Designing a nanobody against a transthyretin-like protein

The surface this nanobody covers is a patch of strands, loops and helix, mixing hydrophobic and charged side chains, on a transthyretin-like family protein from Mesorhabditis belari. All structures and binding changes here come from a model's predictions, not from measurement.

Target: MRIQFFIVAFLLAVQPVTTSNQAIRIAGKLLCSGKSITGRVHLKSGSNFLTRGTLKDVRTEPDGRFELSWSSRWFNWPVAEPKLSIYTDCVVKECRRESKFPLSESNFTSGTEAQLIDLGDIEIRALRWVRYCNYEKGDLT

Starting nanobody: QVQLQESGGGLVQPGGSLRLSCAASGSSIRDYVLGWYRQPPGKQREWVATISTESDPYYADSVKGRFAISRDNAKNTVYLQMNDLKPEDTAVYYCNALRGVDVSWGQGTQVTVSS

Predicted structure:
Amino acid sequence: MRIQFFIVAFLLAVQPVTTSNQAIRIAGKLLCSGKSITGRVHLKSGSNFLTRGTLKDVRTEPDGRFELSWSSRWFNWPVAEPKLSIYTDCVVKECRRESKFPLSESNFTSGTEAQLIDLGDIEIRALRWVRYCNYEKGDLT
Amino acid sequence: QVQLQESGGGLVQPGGSLRLSCAASGSSIRDYVLGWYRQPPGKQREWVATISTESDPYYADSVKGRFAISRDNAKNTVYLQMNDLKPEDTAVYYCNALRGVDVSWGQGTQVTVSS
Repeated sequence: MRIQFFIVAFLLAVQPVTTSNQAIRIAGKLLCSGKSITGRVHLKSGSNFLTRGTLKDVRTEPDGRFELSWSSRWFNWPVAEPKLSIYTDCVVKECRRESKFPLSESNFTSGTEAQLIDLGDIEIRALRWVRYCNYEKGDLT
Repeated sequence: QVQLQESGGGLVQPGGSLRLSCAASGSSIRDYVLGWYRQPPGKQREWVATISTESDPYYADSVKGRFAISRDNAKNTVYLQMNDLKPEDTAVYYCNALRGVDVSWGQGTQVTVSS
């Protein structure tokens, strides 16, 4: 009797929460003029100072590769205005460069696992970007 | 949702020229960053050239001055003019298109430069 109850409670705790989540996986390799460069990659939500947030923050490997994986934990609200932000010091070493990649709900999957979105080799110089001067370089390492 | 198809590859002697085309369908390329990549035999795929949505071109050092990337948004096509070809330019050439995280790749076209 007690063993059967414990098994049922375990199955219920595993099933409903994990299958209703949103998940995303994005990978790529950063290039600056064809050479590997390091940087940071953020999954962000919102668009203004009241609603904005960083859902996930990863650093690239030394060779410029990255993989960002994220899933919602305990509710399935759509991520508001999701975007991917890539930060490098490509071109101007003293100014941080941000490239924004808008995301949609179709880039997320239901459940705890997502298909990989492989961006491949990304030449940062060819992307639209915003320059931040006076930014601390340590944030890119 | 954009679909890409390369063409214009072939066999050419050193010093010769080829023009690669990459025709897009399913969506306009106007808002896409477009690129050319190549995979030499037995090597990893490497970047060749990229053209921004504003038609600004960028090149790998190994092809600067010999290759020219261009786009024609009205024809929904990106081009790679390859001049002064060398044996080390032998590779399968791929185009790609990137808009946000939407990435599409062509199937590739073989370029062979041999005497």

Numbering runs sequentially along each chain, without an antibody scheme. Each round makes substitutions in the parent, the best nanobody so far.

Round 1. How does a variant with leucine 98 to isoleucine and aspartate 102 to glutamate stack up against the parent? Result: far behind in predicted binding. Both residues lie in CDR3, where Leu98 grazes the target's Phe101, Leu119 and Leu127, and Asp102 its Asn107. The variant has no reliable placement, which such light contacts do not explain.

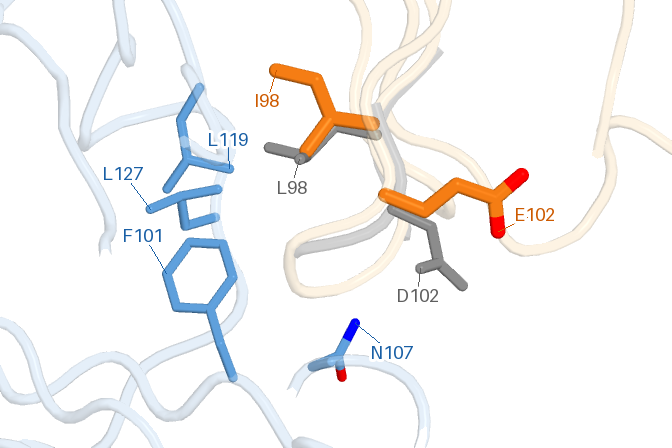
Leucine 98 to isoleucine and aspartate 102 to glutamate near target Phe101, Asn107, Leu119 and Leu127, with old side chains gray, new ones orange and target residues blue. These views use one predicted model apiece and draw its polar contacts as dashes; a bond that most other predictions lack is treated as absent in the text.

Round 2. What would you expect from threonine 53 to aspartate, tyrosine 58 to valine, leucine 98 to serine and aspartate 102 to tyrosine? Result: expect much weaker binding, with no dependable model of the complex. In the parent's CDR2, Thr53 hydrogen-bonds to the target's Arg128, while Tyr58 lies against its Arg125 and Ala126 and bonds to the Arg125 backbone. Valine lacks that reach, though any of the four substitutions could be responsible.

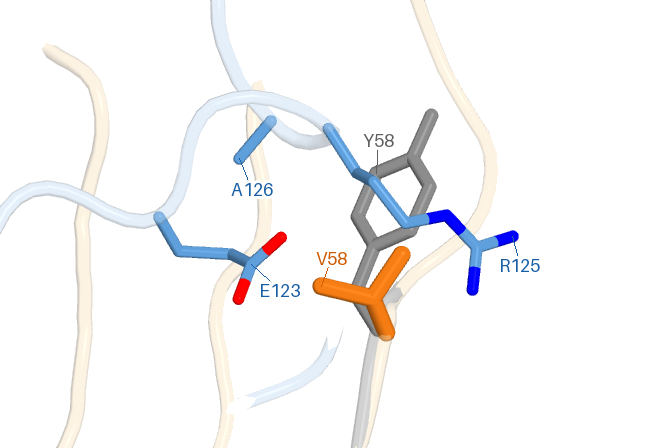
Tyrosine 58 to valine, overlaid on the parent's pose, beside target Glu123, Arg125 and Ala126.

Round 3. Do valine 33 to leucine, serine 52 to glycine, leucine 98 to proline and valine 103 to arginine favour binding? Result: together they strongly disfavour it in the model, which cannot place the variant with confidence. The parent's Val33, in CDR1, and Ser52, in CDR2, skim the target's Ala126, and Val103 rests on its Leu119. Arginine may suit that leucine poorly, and proline may distort CDR3.

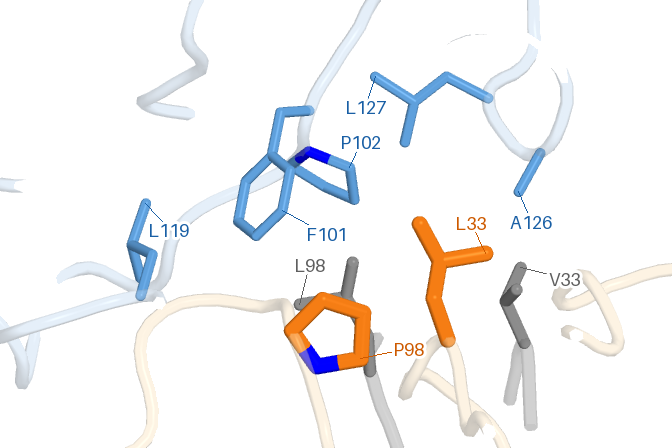
Valine 33 to leucine and leucine 98 to proline near target Phe101, Leu119, Ala126 and Leu127.

Round 4. How do serine 52 to phenylalanine, leucine 98 to phenylalanine, glycine 100 to aspartate and valine 101 to isoleucine compare with the parent? Result: far behind in predicted binding, with no trustworthy pose. The parent's Val101 nestles among the target's Phe101, Leu103, Asn107 and Leu119, and Gly100 brushes its Phe101 and Pro102. A charge beside this oily patch, or two bulky rings, might be hard to accommodate.

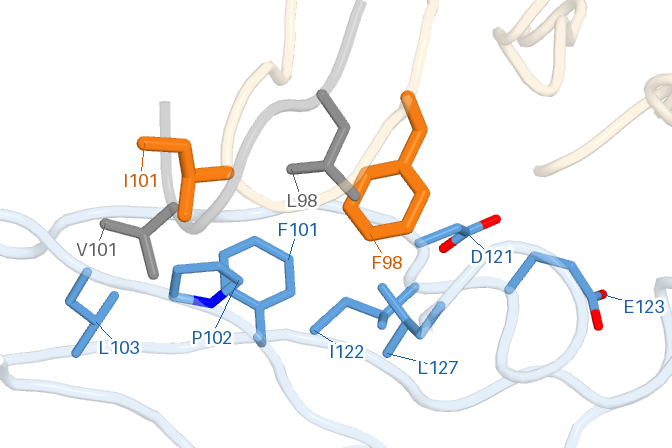
Valine 101 to isoleucine and leucine 98 to phenylalanine near target Phe101, Pro102, Leu103 and Leu127.

Round 5. What would you expect from arginine 30 to serine? Result: expect roughly unchanged binding. Neither side chain makes lasting contact with the target from this CDR1 position, and the starting design remains the parent.

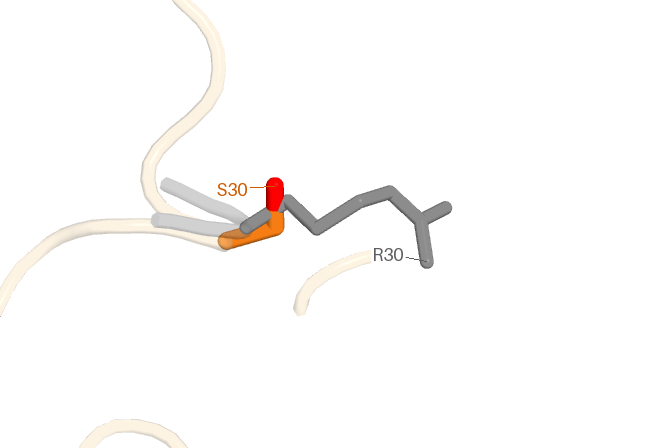
Arginine 30 to serine, with no target residue close enough to draw.

Round 6. Do serine 28 to aspartate, tyrosine 58 to tryptophan, glycine 100 to tyrosine and valine 101 to isoleucine favour binding? Result: they are predicted to favour it, and all four carry forward. Trp58 gives up the backbone hydrogen bond but spreads its larger ring over the target's Ser33 and Glu123 as well as Arg125 and Ala126. Tyr100 lies against the target's Phe101 and Pro102, which glycine only brushed. Ile101 keeps the target's Leu103 and Leu119, trading Phe101 and Asn107 for Ile26 and Ile117. Framework Arg45 gains a salt bridge to the target's Asp118, while position 28, in CDR1, stays clear of the interface. Fuller packing plausibly explains the gain, though no single substitution can claim it.

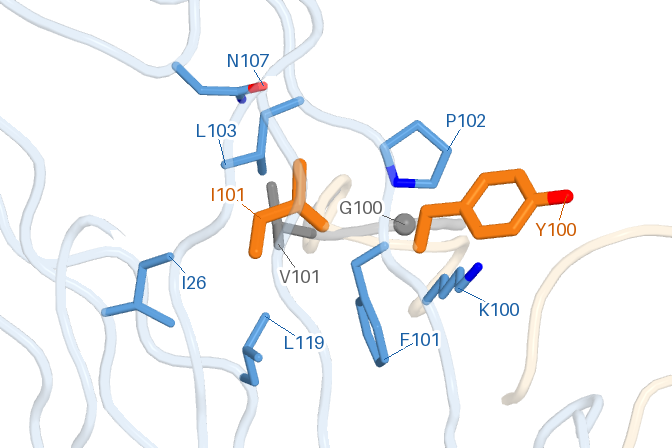
Valine 101 to isoleucine and glycine 100 to tyrosine among target Ile26, Phe101, Pro102, Leu103 and Leu119.

Round 7. How do valine 33 to tyrosine, threonine 50 to histidine, serine 52 to aspartate and valine 103 to isoleucine stack up against the parent? Result: far behind in predicted binding, without a credible pose. The parent's Val33 and Ser52 sit against the target's Ala126, Thr50 against its Glu123, and Val103 against its Asp118 and Leu119. Every replacement is larger, so crowding is a reasonable guess.

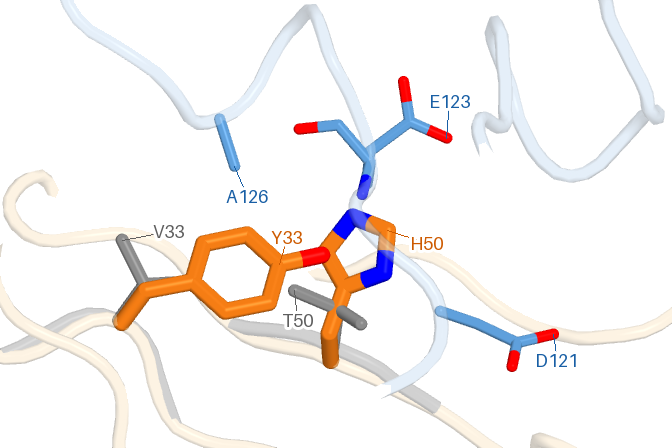
Threonine 50 to histidine and valine 33 to tyrosine, overlaid on the parent's pose, near target Asp121, Glu123 and Ala126.

Round 8. What would you expect from threonine 53 to proline? Result: expect stronger binding, probably; Pro53 joins the parent. Thr53 by now only grazes the target's Arg128, whereas proline presses against it. The binder's Asp31 gains a salt bridge to that arginine, and Tyr100 shifts from the target's Phe101 to Trp129. Proline's rigid ring may help by steadying CDR2.

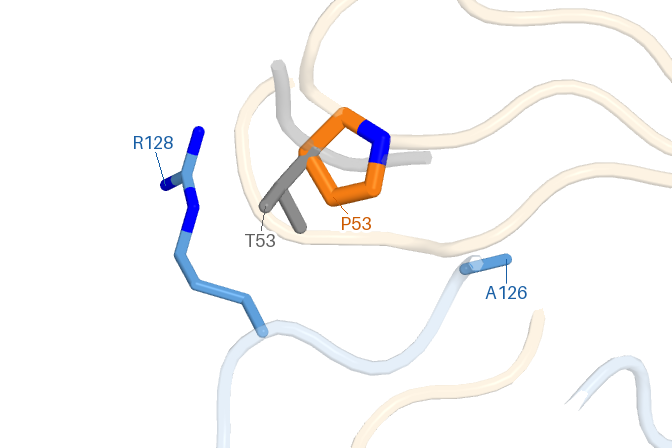
Threonine 53 to proline beside target Ala126 and Arg128.

Round 9. Does isoleucine 101 to proline favour binding or disfavour it? Result: it strongly disfavours it in the prediction, leaving no reliable pose. Ile101 reaches among the target's Ile26, Leu103 and Leu119. Proline is shorter and restricts the backbone, so it probably fills this hydrophobic site poorly or bends CDR3 away.

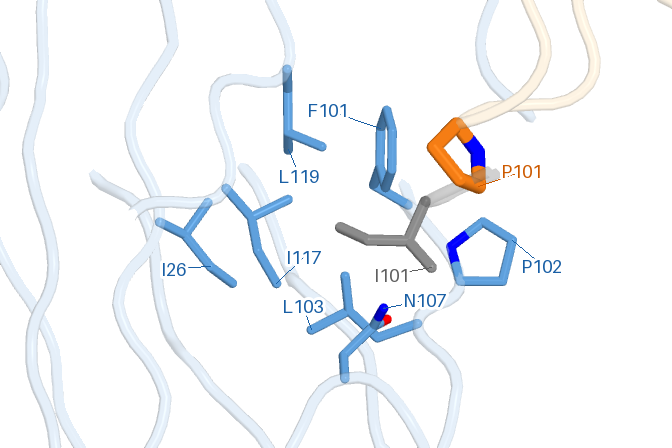
Isoleucine 101 to proline among target Ile26, Leu103, Ile117 and Leu119.

Round 10. How does glutamate 54 to glycine compare with the parent? Result: roughly level in predicted binding, so it is not kept. This CDR2 position loses its salt bridge to the target's Arg128, Pro53 slips off that arginine, and Tyr100 returns from the target's Trp129 to Phe101. The bridge seems dispensable, perhaps because water competes for such charges.

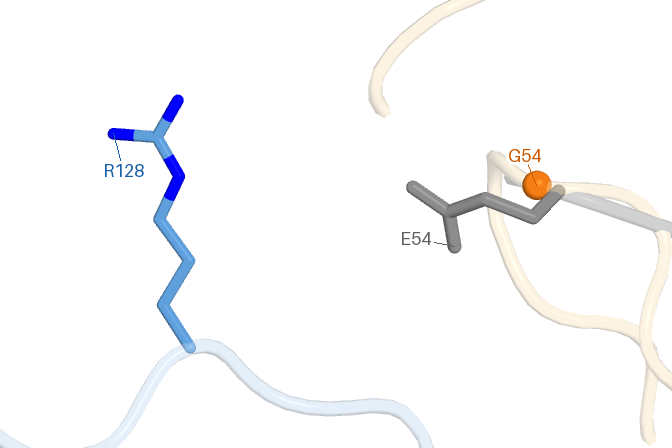
Glutamate 54 to glycine near target Arg128.

Round 11. What would you expect from aspartate 31 to arginine, serine 52 to threonine, leucine 98 to threonine and tyrosine 100 to leucine? Result: expect far weaker binding, with no convincing placement. The parent's Asp31 pairs with the target's Arg128, which arginine could repel. Leucine also removes the ring that Tyr100 lays on the target's Pro102 and Trp129. Neither effect can be separated from the changes at 52 and 98.

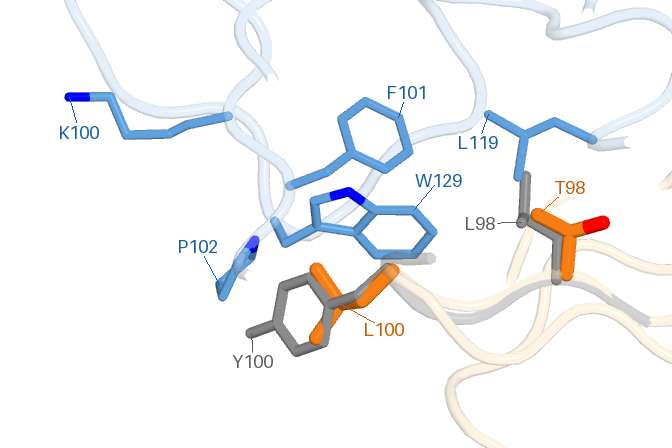
Tyrosine 100 to leucine and leucine 98 to threonine, overlaid on the parent's pose, near target Pro102, Leu119 and Trp129.

Round 12. Does arginine 30 to tyrosine favour binding? Result: the model suggests little effect either way, and the parent stands. Both side chains merely skim the target's Arg128. As with serine earlier, position 30 seems too peripheral to matter much.

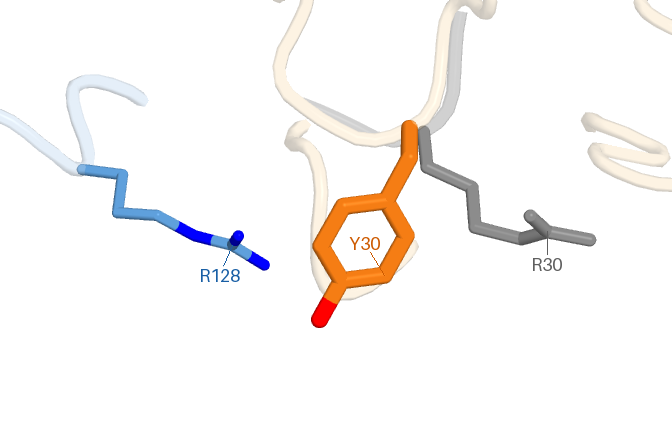
Arginine 30 to tyrosine near target Arg128.

Round 13. How do glutamate 54 to glycine and proline 57 to alanine stack up against the parent? Result: ahead in predicted binding, and both carry forward. The contacts change as in round 10, including the lost salt bridge to the target's Arg128. Since Gly54 alone was neutral, the gain points to Ala57, by itself or with Gly54. Neither proline nor alanine at 57 keeps contact with the target, so contacts do not explain it; a more relaxed CDR2 is one possibility.

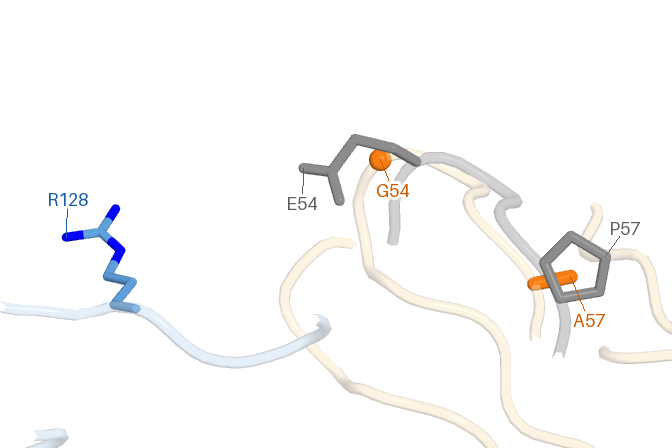
Glutamate 54 to glycine and proline 57 to alanine, shown with target Arg128.

Round 14. What would you expect from proline 53 to isoleucine, tryptophan 58 to tyrosine, tyrosine 100 to glycine and isoleucine 101 to valine? Result: expect much weaker binding. Position 53 grazes the target's Ala126 either way. Tyr58 recovers its backbone hydrogen bond but loses the target's Ser33, Gly100 no longer covers its Phe101 and Pro102, and Val101 regains Phe101 but lets go of Ile26 and Ile117. Undoing three substitutions from round 6 supports their joint value, although losing Pro53 may contribute.

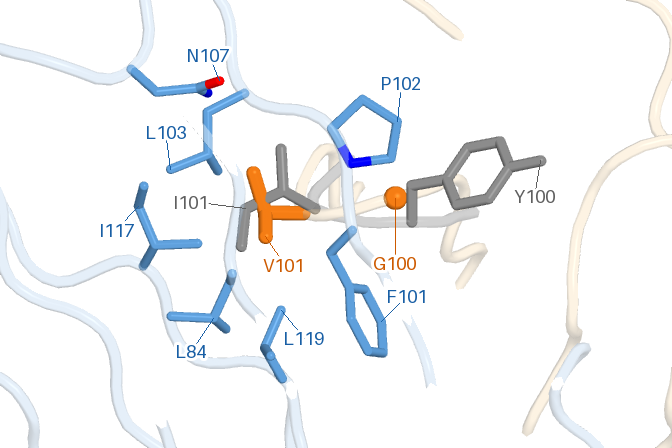
Isoleucine 101 to valine and tyrosine 100 to glycine near target Phe101, Pro102, Leu103, Ile117 and Leu119.

Round 15. Does asparagine 96 to tyrosine favour binding or disfavour it? Result: it is predicted to disfavour it, so Asn96 stays. At the base of CDR3, asparagine only brushes the target's Leu119, while tyrosine leans on it and hydrogen-bonds to its backbone. However, framework Trp105 loses its hydrogen bond and packing with the target's Asp118, and Tyr37 loses the target's Gly120. The new ring seems to displace more useful contacts than it makes.

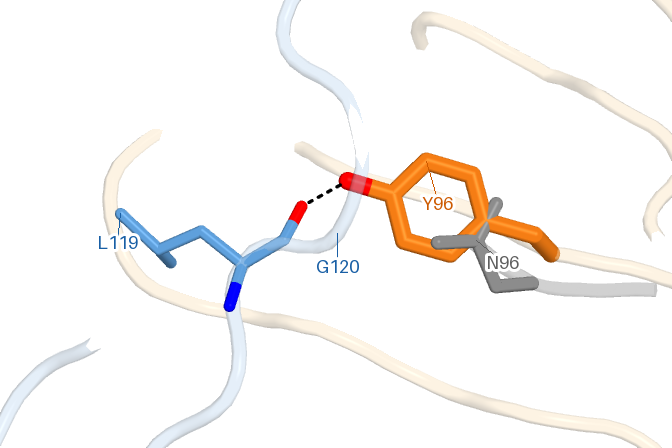
Asparagine 96 to tyrosine beside target Leu119 and Gly120.

The best design comes from round 13 and is predicted to bind far better than the start. It carries Asp28, Pro53, Gly54, Ala57, Trp58, Tyr100 and Ile101.

Final nanobody: QVQLQESGGGLVQPGGSLRLSCAASGSDIRDYVLGWYRQPPGKQREWVATISPGSDAWYADSVKGRFAISRDNAKNTVYLQMNDLKPEDTAVYYCNALRYIDVSWGQGTQVTVSS

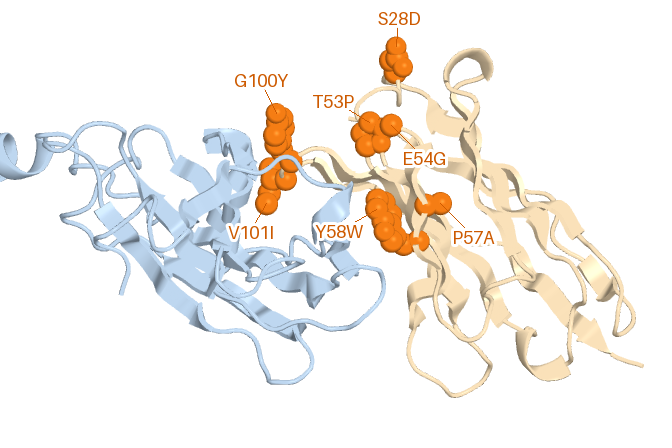
The final complex, with the target pale blue, the binder pale orange and side chains that differ from the start as orange spheres.

What does this target want? The predictions favour a branched hydrophobic residue at binder position 101, reaching the target's Ile26, Leu103, Ile117 and Leu119. Alongside it they favour an aromatic ring at 100, over the target's Phe101 and Pro102, and a broad ring at 58, across its Ser33, Glu123, Arg125 and Ala126. Framework Tyr37, Arg45, Trp47 and Trp105, with Val103, hold the target's stretch from Asp118 to Asp121. In CDR2 the predictions favour proline at 53 and the Gly54–Ala57 pair, with no need for a salt bridge from 54.

They disfavour proline at 101 and tyrosine at 96. Keeping Leu98 and the small residues at 33, 50 and 52 also looks prudent: every variant altering them loses its predicted pose, although none of those positions is tested alone.